# Fitting a minibinder to dihydroneopterin aldolase

The starting design was a 72-residue minibinder that could not be placed with confidence on its target, 7,8-dihydroneopterin aldolase from Enterobacteriaceae. All structures and binding effects described here were computed, and none was measured.

Target sequence: MDIIFIKELTIMTYVGVYNWEKNRLQKLVLDLEISWNNQLAAISDNVVNCLNYEIITEVVISLVTGKHFSLIETVAENISDQLISQFKIPWILIKVSKPSAIPQASNVGVIIERGKR

Starting binder sequence: MSLEERRRRSAESRVAVALRVLARPINEELRASFMRRLARDPVKREAATEIFKDHPEINRAWQEFLREYDAQ

Here is the predicted structure of the unmutated complex.
């Protein structure tokens, strides 16, 4: 299985539970790794045309900016569920970071892994 | 090439990717999110309106979305 990866995808969006967060764009940084079988995709021309890092990037941006999430854990879960269910991705690893959330840390976030590599 | 021409070319490229996603049997939540992103940007909205004309089912959904979007 080959890995498609997207590193440091930076999205300005609304996220968080506090009232001051409701009207203020915040930076989320996403790192994705997705398993994909390029040998099967090469045999099936339609699968290669339907999934690449360009499509995954646009889907992820739409999911993150499409609604106001309270928790970055929910952002990560929603991305994984949608990519697995709609694109039949066998395995995904997602890191969602809020680099400005804790002044004493350069970055904080969550990593989730779903599916079978 | 002018700044406007670069922005239009970029919008056409983004619409072409959106078209490939919208041609799949995706759920309505994801479809609406894509269409809202296209409608929110005037340059992308114009590009989508022109490009989707050649894709009847997507164009019908696009026109219905725009009618509701503009009524807000």
């Amino acid at each position: 299985m080959d890995i498609i990866f997207i590193k440091e995808l930076t999205i300005m969006t609304y996220v968080g539970v506090y009232n001051w967060e409701k009207n203020r764009l915040q930076k989320l940084v996403l790192d994705l790794e997705i398993s994909w079988n390029n040998q099967l995709a090469a045999i099936s021309d339609n699968v290669v045309n339907c999934l690449n890092y360009e499509i995954i990037t646009e889907v992820v941006i739409s999911l993150v900016t499409g609604k106001h999430f309270s928790l970055i854990e929910t952002v990560a879960e929603n991305i994984s569920d949608q990519l697995i269910s709609q694109f039949k991705i066998p395995w995904i690893l997602i890191k969602v970071s809020k680099p400005s959330a804790i002044p004493q840390a350069s970055n904080v976030g969550v990593i989730i892994e779903r599916g079978k590599r | 090439m002018s700044l406007e021409e670069r922005r239009r070319r970029s919008a056409e490229s983004r619409v072409a990717v959106a078209l490939r996603v919208l041609a799949r049997p995706i759920n309505e939540e994801l479809r609406a999110s894509f269409m809202r992103r296209l409608a929110r940007d005037p340059v992308k909205r114009e590009a989508a309106t022109e490009i989707f004309k050649d894709h009847p089912e997507i164009n019908r959904a696009w026109q219905e979305f725009l009618r509701e979007y503009d009524a807000q």

Each design made two changes to the running best, which at first was the starting sequence. The changes fell in the binder's helix 1, helix 2 and the loop between them.

## Helix 2 and its neighbours

The first design combined N27->H in the loop with R37->K in helix 2. Neither old residue had contacts that could be trusted. The pair was expected to weaken the complex with the target and was dropped. The variant had no reliable placement either, so contacts could not explain the result.

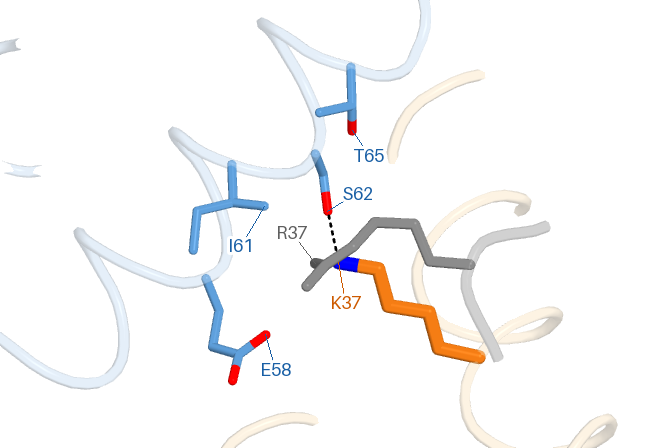
R37->K near target E58, I61, S62 and T65, with the old side chain gray, the new one orange and target residues blue. Dashes in these pictures mark polar contacts in a single prediction; the discussion ignores those that don't recur across predictions.

R36->N and L38->Y altered helix 2, again at positions without assignable partners. In the predictions, this variant looked like a far better binder than the running best, and both changes were carried forward. The binder now had a defined seat: N36 lay against target G66 and hydrogen-bonded to its backbone, while Y38 grazed target E58. A short amide can fix a helix against exposed backbone, which may have helped, though neither change was tried alone.

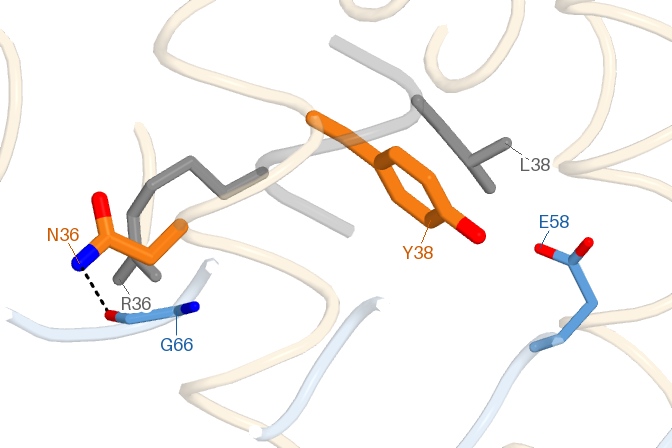
R36->N and L38->Y with target E58 and G66.

Next came I26->L and R37->H. Loop residue I26 had brushed target Q86, while R37 had formed a salt bridge with target E58, rested against I61 and S62, and hydrogen-bonded to S62. If tested, the variant was expected to come out far behind the running best. L26 sat against target Q86, H37 met S62 and hydrogen-bonded to T65, and binder Y38 gained a hydrogen bond to E58. Binder V17 and N27 lost their packing with target I55 and Q86, respectively. This mixed exchange offered no clear cause.

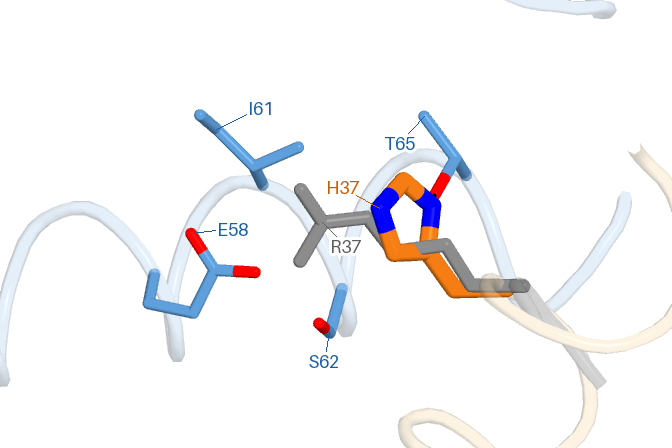
R37->H with target E58, I61, S62 and T65.

## Helix 1 and the acidic patch

R14->A in helix 1 and R37->M in helix 2 replaced arginines that had each formed a salt bridge with target E58. Predicted engagement of the target waned sharply. A14 hardly reached E58, and M37 kept only the packing against target I61 and S62. Binder Y38 picked up a hydrogen bond to E58, but that was probably a poor substitute for a positively charged partner.

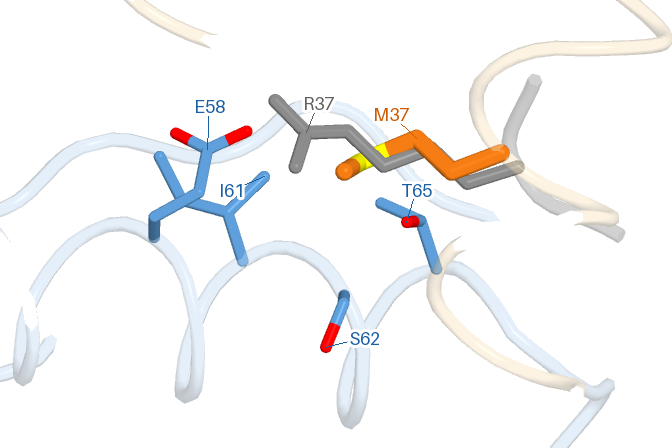
R37->M with target E58, I61, S62 and T65.

V17->Q and F34->N put amides in place of hydrophobic side chains. V17 in helix 1 had nestled against target E54, I55 and E58, and F34 in helix 2 against E58, V59 and S62. The changes were expected to weaken the complex greatly, and the binder lost its defined position. Burying amides without hydrogen-bond partners is costly, which plausibly mattered near target I55 and V59.

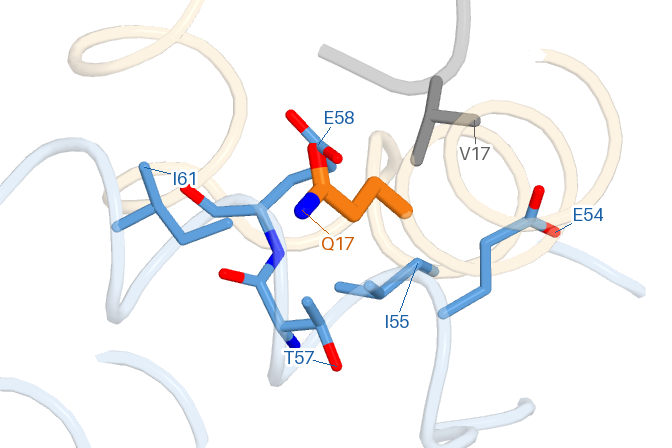
V17->Q, overlaid on the earlier design's pose, with target E54, I55, T57, E58 and I61.

V17->A and R20->H both lay in helix 1, where V17 had touched target E54, I55 and E58, and R20 had paired with the charge of E54 and leaned on I55. As modelled, this looked like a far worse binder than the running best. A17 fell short of E58, H20 lay against target V47, I55 and F87, and binder N27 lost its hydrogen bonds to target Q82 and Q86. Scattered gains elsewhere apparently could not offset those bonds and the missing salt bridge.

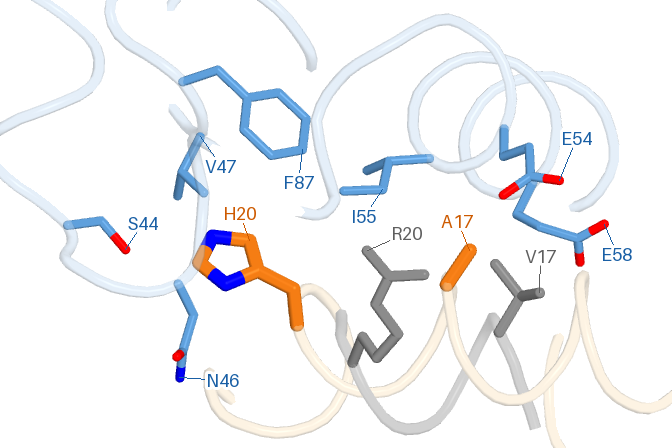
R20->H and V17->A with target S44, N46, V47, E54, I55, E58 and F87.

## Across the two-helix face

E29->H and R40->G changed helix 2. E29 had made a salt bridge with target K67 and a hydrogen bond to Q82, and R40 had hydrogen-bonded to the backbone of target T65. In a test, the design would be expected to finish far behind the running best. No dependable placement emerged, perhaps because the charge pair was removed or because glycine destabilized the helix.

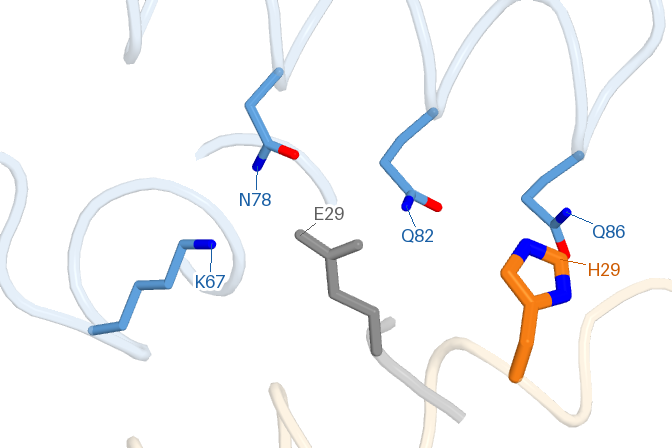
E29->H, overlaid on the earlier design's pose, with target K67, N78, Q82 and Q86.

V17->L and S33->L enlarged a side chain on each helix. V17 had sat among target E54, I55 and E58, and S33 against L63. Computed engagement fell steeply, and the binder's position became uncertain. One or both sites may have lacked room for leucine.

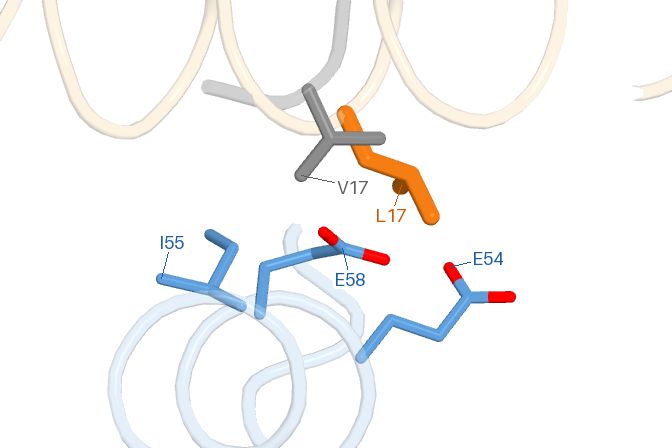
V17->L with target E54, I55 and E58.

R14->K came with N27->M. R14 had bridged to target E58, while N27 in the loop had hydrogen-bonded to target Q82 and made a backbone hydrogen bond with Q86. The pair was expected to weaken the complex severely, and no reliable contacts remained to inspect. Lysine keeps the charge but lacks arginine's forked head, and methionine cannot reproduce an amide's hydrogen bonds, so either could have contributed.

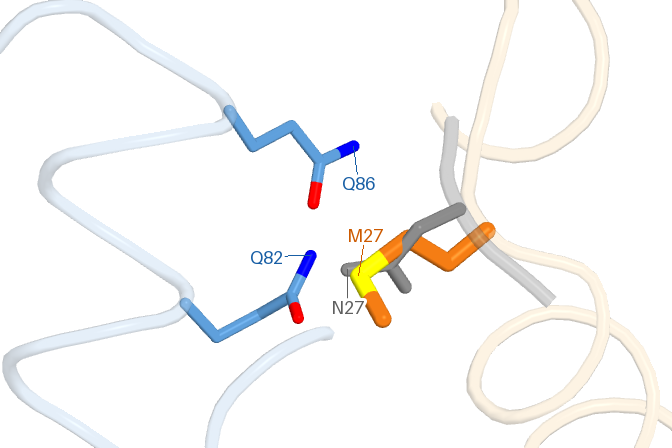
N27->M with target Q82 and Q86.

R14->H and R37->E exchanged the arginines paired with target E58. The predictions made this look like a much poorer binder than the running best, with no settled position on the target. Histidine is mostly uncharged, and glutamate probably brought a repelling charge close to E58.

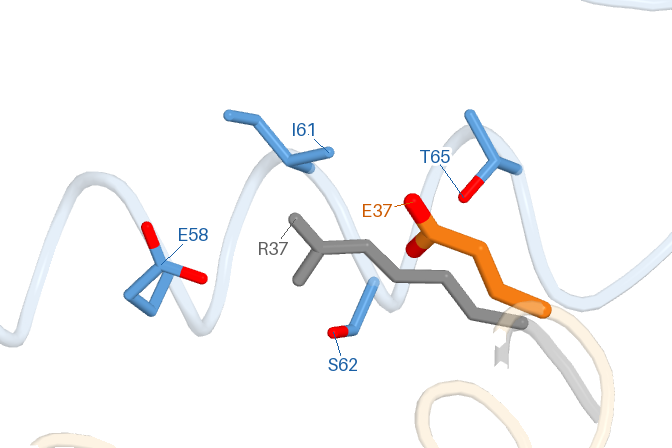
R37->E, overlaid on the earlier design's pose, with target E58, I61, S62 and T65.

R37->H was then paired with R40->Q in helix 2. R37 had contacted target E58, I61 and S62, and R40 the backbone of T65. If tested, this variant was expected to come out ahead, and it became the running best. H37 lay against target S62 and T65 and hydrogen-bonded to T65, while Q40 preserved the backbone bond. Binder Y38 gained a hydrogen bond to target E58, although V17 slipped away from it. The salt bridge from position 37 was evidently dispensable. H37 had made the same contacts alongside I26->L, so the opposite outcomes probably reflected the accompanying changes.

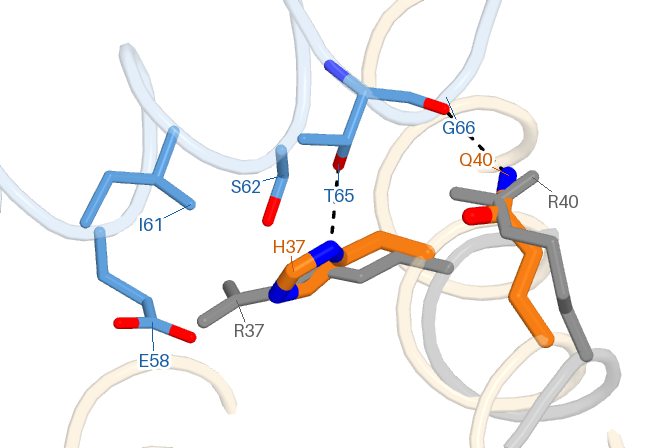
R37->H and R40->Q with target E58, I61, S62, T65 and G66.

## The loop and the face of helix 2

R24->M and P25->G altered the loop, where R24 had no lasting partner and P25 only skimmed target Q86. Modelled engagement waned. M24 reached target F87, G25 still skimmed Q86, and binder V17 regained target E58, but R20 lost its packing with target I55. Trading rigid proline for flexible glycine may have cost more than the added contact supplied.

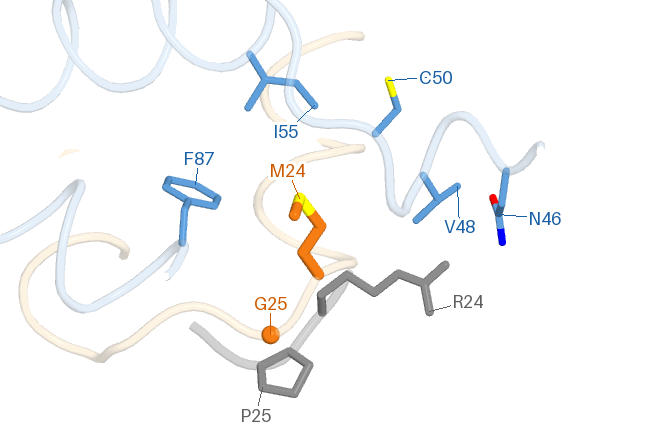
R24->M and P25->G with target N46, V48, C50, I55 and F87.

L30->I and F34->W reshaped the hydrophobic face of helix 2. L30 had rested against target L63 and Q86, and F34 against E58, V59 and S62. The changes were expected to weaken the complex greatly, and the binder could no longer be placed reliably. Isoleucine's branching near the backbone or tryptophan's bulk may have spoiled the fit against the target helix.

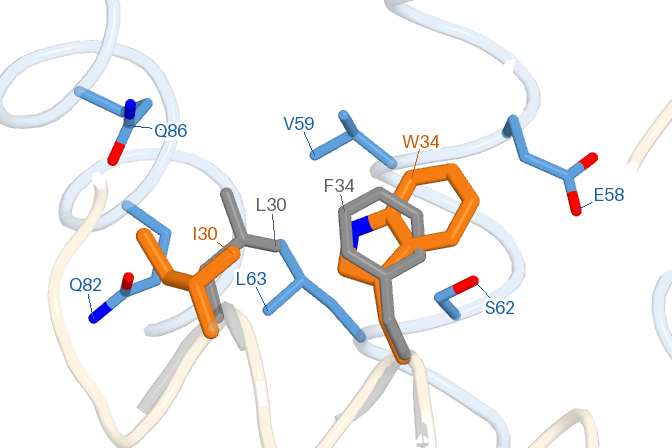
L30->I and F34->W, overlaid on the earlier design's pose, with target E58, V59, S62, L63, Q82 and Q86.

I26->G and F34->Y affected the loop's light contact with target Q86 and the ring lying over target E58, V59 and S62. By computation, the variant looked like a far worse binder than the running best. Its placement was unresolved, with a looser loop or a poorly accommodated hydroxyl as possible causes.

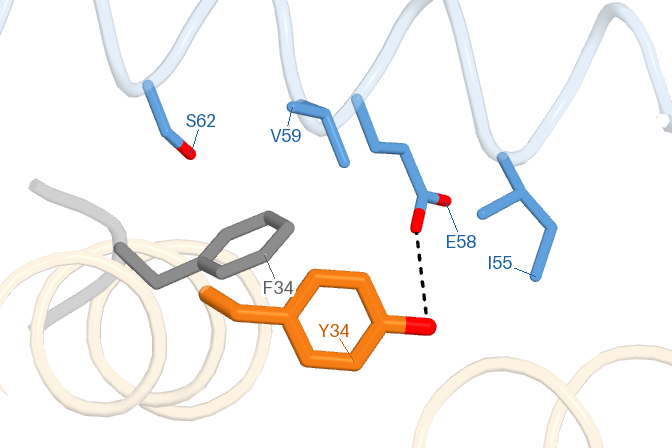
F34->Y with target I55, E58, V59 and S62.

N36->D and H37->S changed polar residues in helix 2. N36 had hydrogen-bonded to the backbone of target G66, and H37 had lain against S62 and T65, bonding to the latter. A test would be expected to put this design far behind the running best. D36 still touched G66 without the hydrogen bond, and S37 kept the bond to T65 but lost the packing there. Aspartate lacks asparagine's donor group and serine covers less surface, so both changes may have hurt.

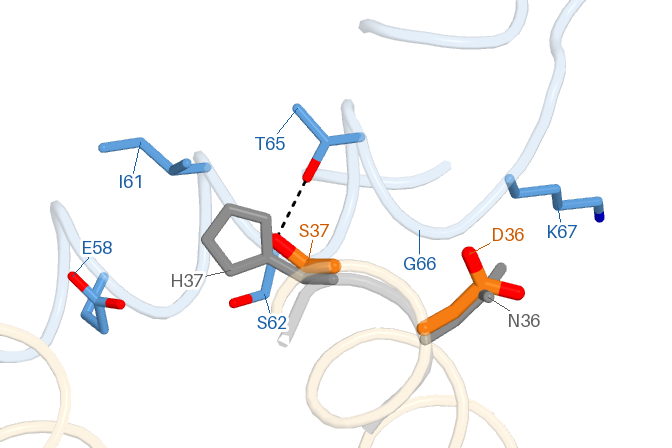
H37->S and N36->D with target E58, I61, S62, T65, G66 and K67.

I26->L and H37->R replaced the loop residue brushing target Q86 and the histidine beside target S62 and T65. Predicted engagement dropped sharply, leaving no trustworthy arrangement of the complex. Arginine had been accommodated at position 37 before, and both designs containing L26 had fared badly, which cast suspicion on the leucine without isolating it.

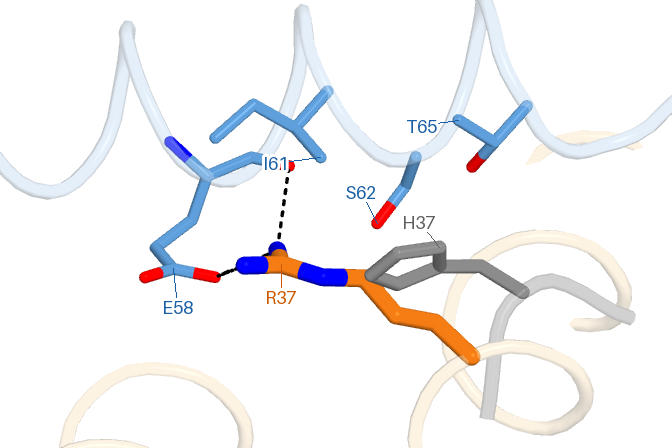
H37->R with target E58, I61, S62 and T65.

V21->I in helix 1 and L30->F in helix 2 added hydrophobic volume. V21 had touched target V59, and L30 had touched L63 and Q86. The pair was expected to leave the complex much weaker, and the model found no convincing seat for the binder. Crowding near target V59 and L63 was a plausible reason.

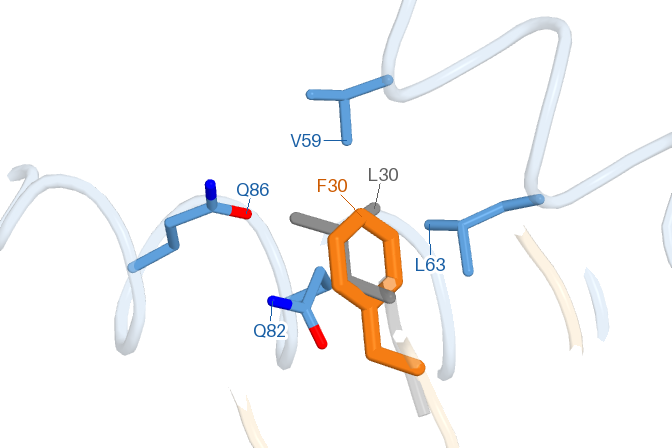
L30->F with target V59, L63, Q82 and Q86.

I26->V and F34->M changed the loop residue grazing target Q86 and the helix 2 ring covering target E58, V59 and S62. In the predictions, this looked like a better binder than the running best, and both changes were kept. V26 settled against Q86, while M34 touched only S62. Binder V17 regained target E58, and binder N27 added a hydrogen bond to target S85. Slimmer side chains may have let their neighbours approach more closely, though the credit could not be divided.

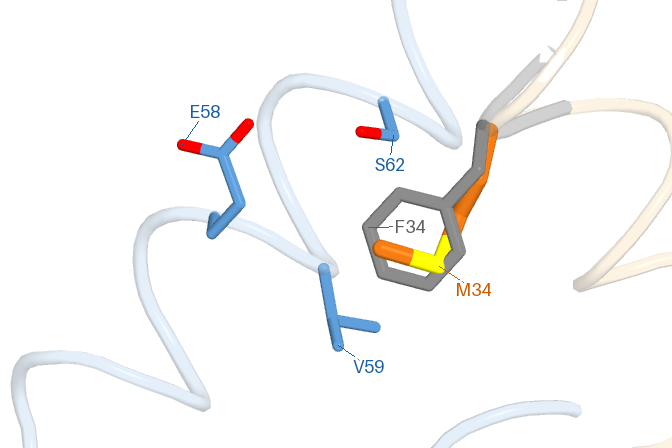
F34->M with target E58, V59 and S62.

## The whole interface

That design was the best overall, predicted to bind far better than the start and through a confidently modelled interface. It carried I26->V, F34->M, R36->N, R37->H, L38->Y and R40->Q.

Final binder sequence: MSLEERRRRSAESRVAVALRVLARPVNEELRASMMNHYAQDPVKREAATEIFKDHPEINRAWQEFLREYDAQ

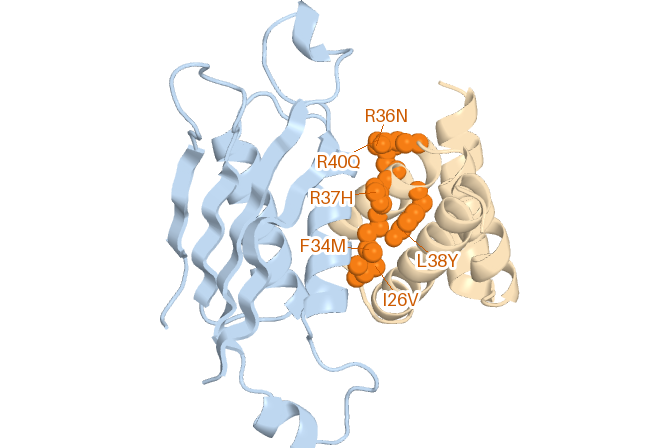
The whole final complex, with the target pale blue, the binder pale orange and side chains that differ from the start as orange spheres.

On binder helix 1, the predictions favored arginines at 14 and 20 to meet target E58 and E54, with compact valines at 17 and 21 over target I55 and V59. In the loop, they favored P25 and V26 beside target Q86, and an asparagine at 27 bonding to target Q82 and S85.

On helix 2, they favored an acid at 29 opposite target K67, leucine at 30 and a small residue at 33 against target L63, and flexible, nonpolar methionine at 34. Beyond these came neutral hydrogen-bonding groups: amides at 36 and 40 for the backbone of target G66 and T65, histidine at 37 for T65, and tyrosine at 38 for E58.

Because changes came in pairs, each single-position preference remained an inference. On that footing, the predictions argued against leaving target E58 without a positive partner, placing acids at binder positions 36 or 37, introducing glycine into the loop or helix 2, and adding bulk at 17, 21, 30, 33 or 34.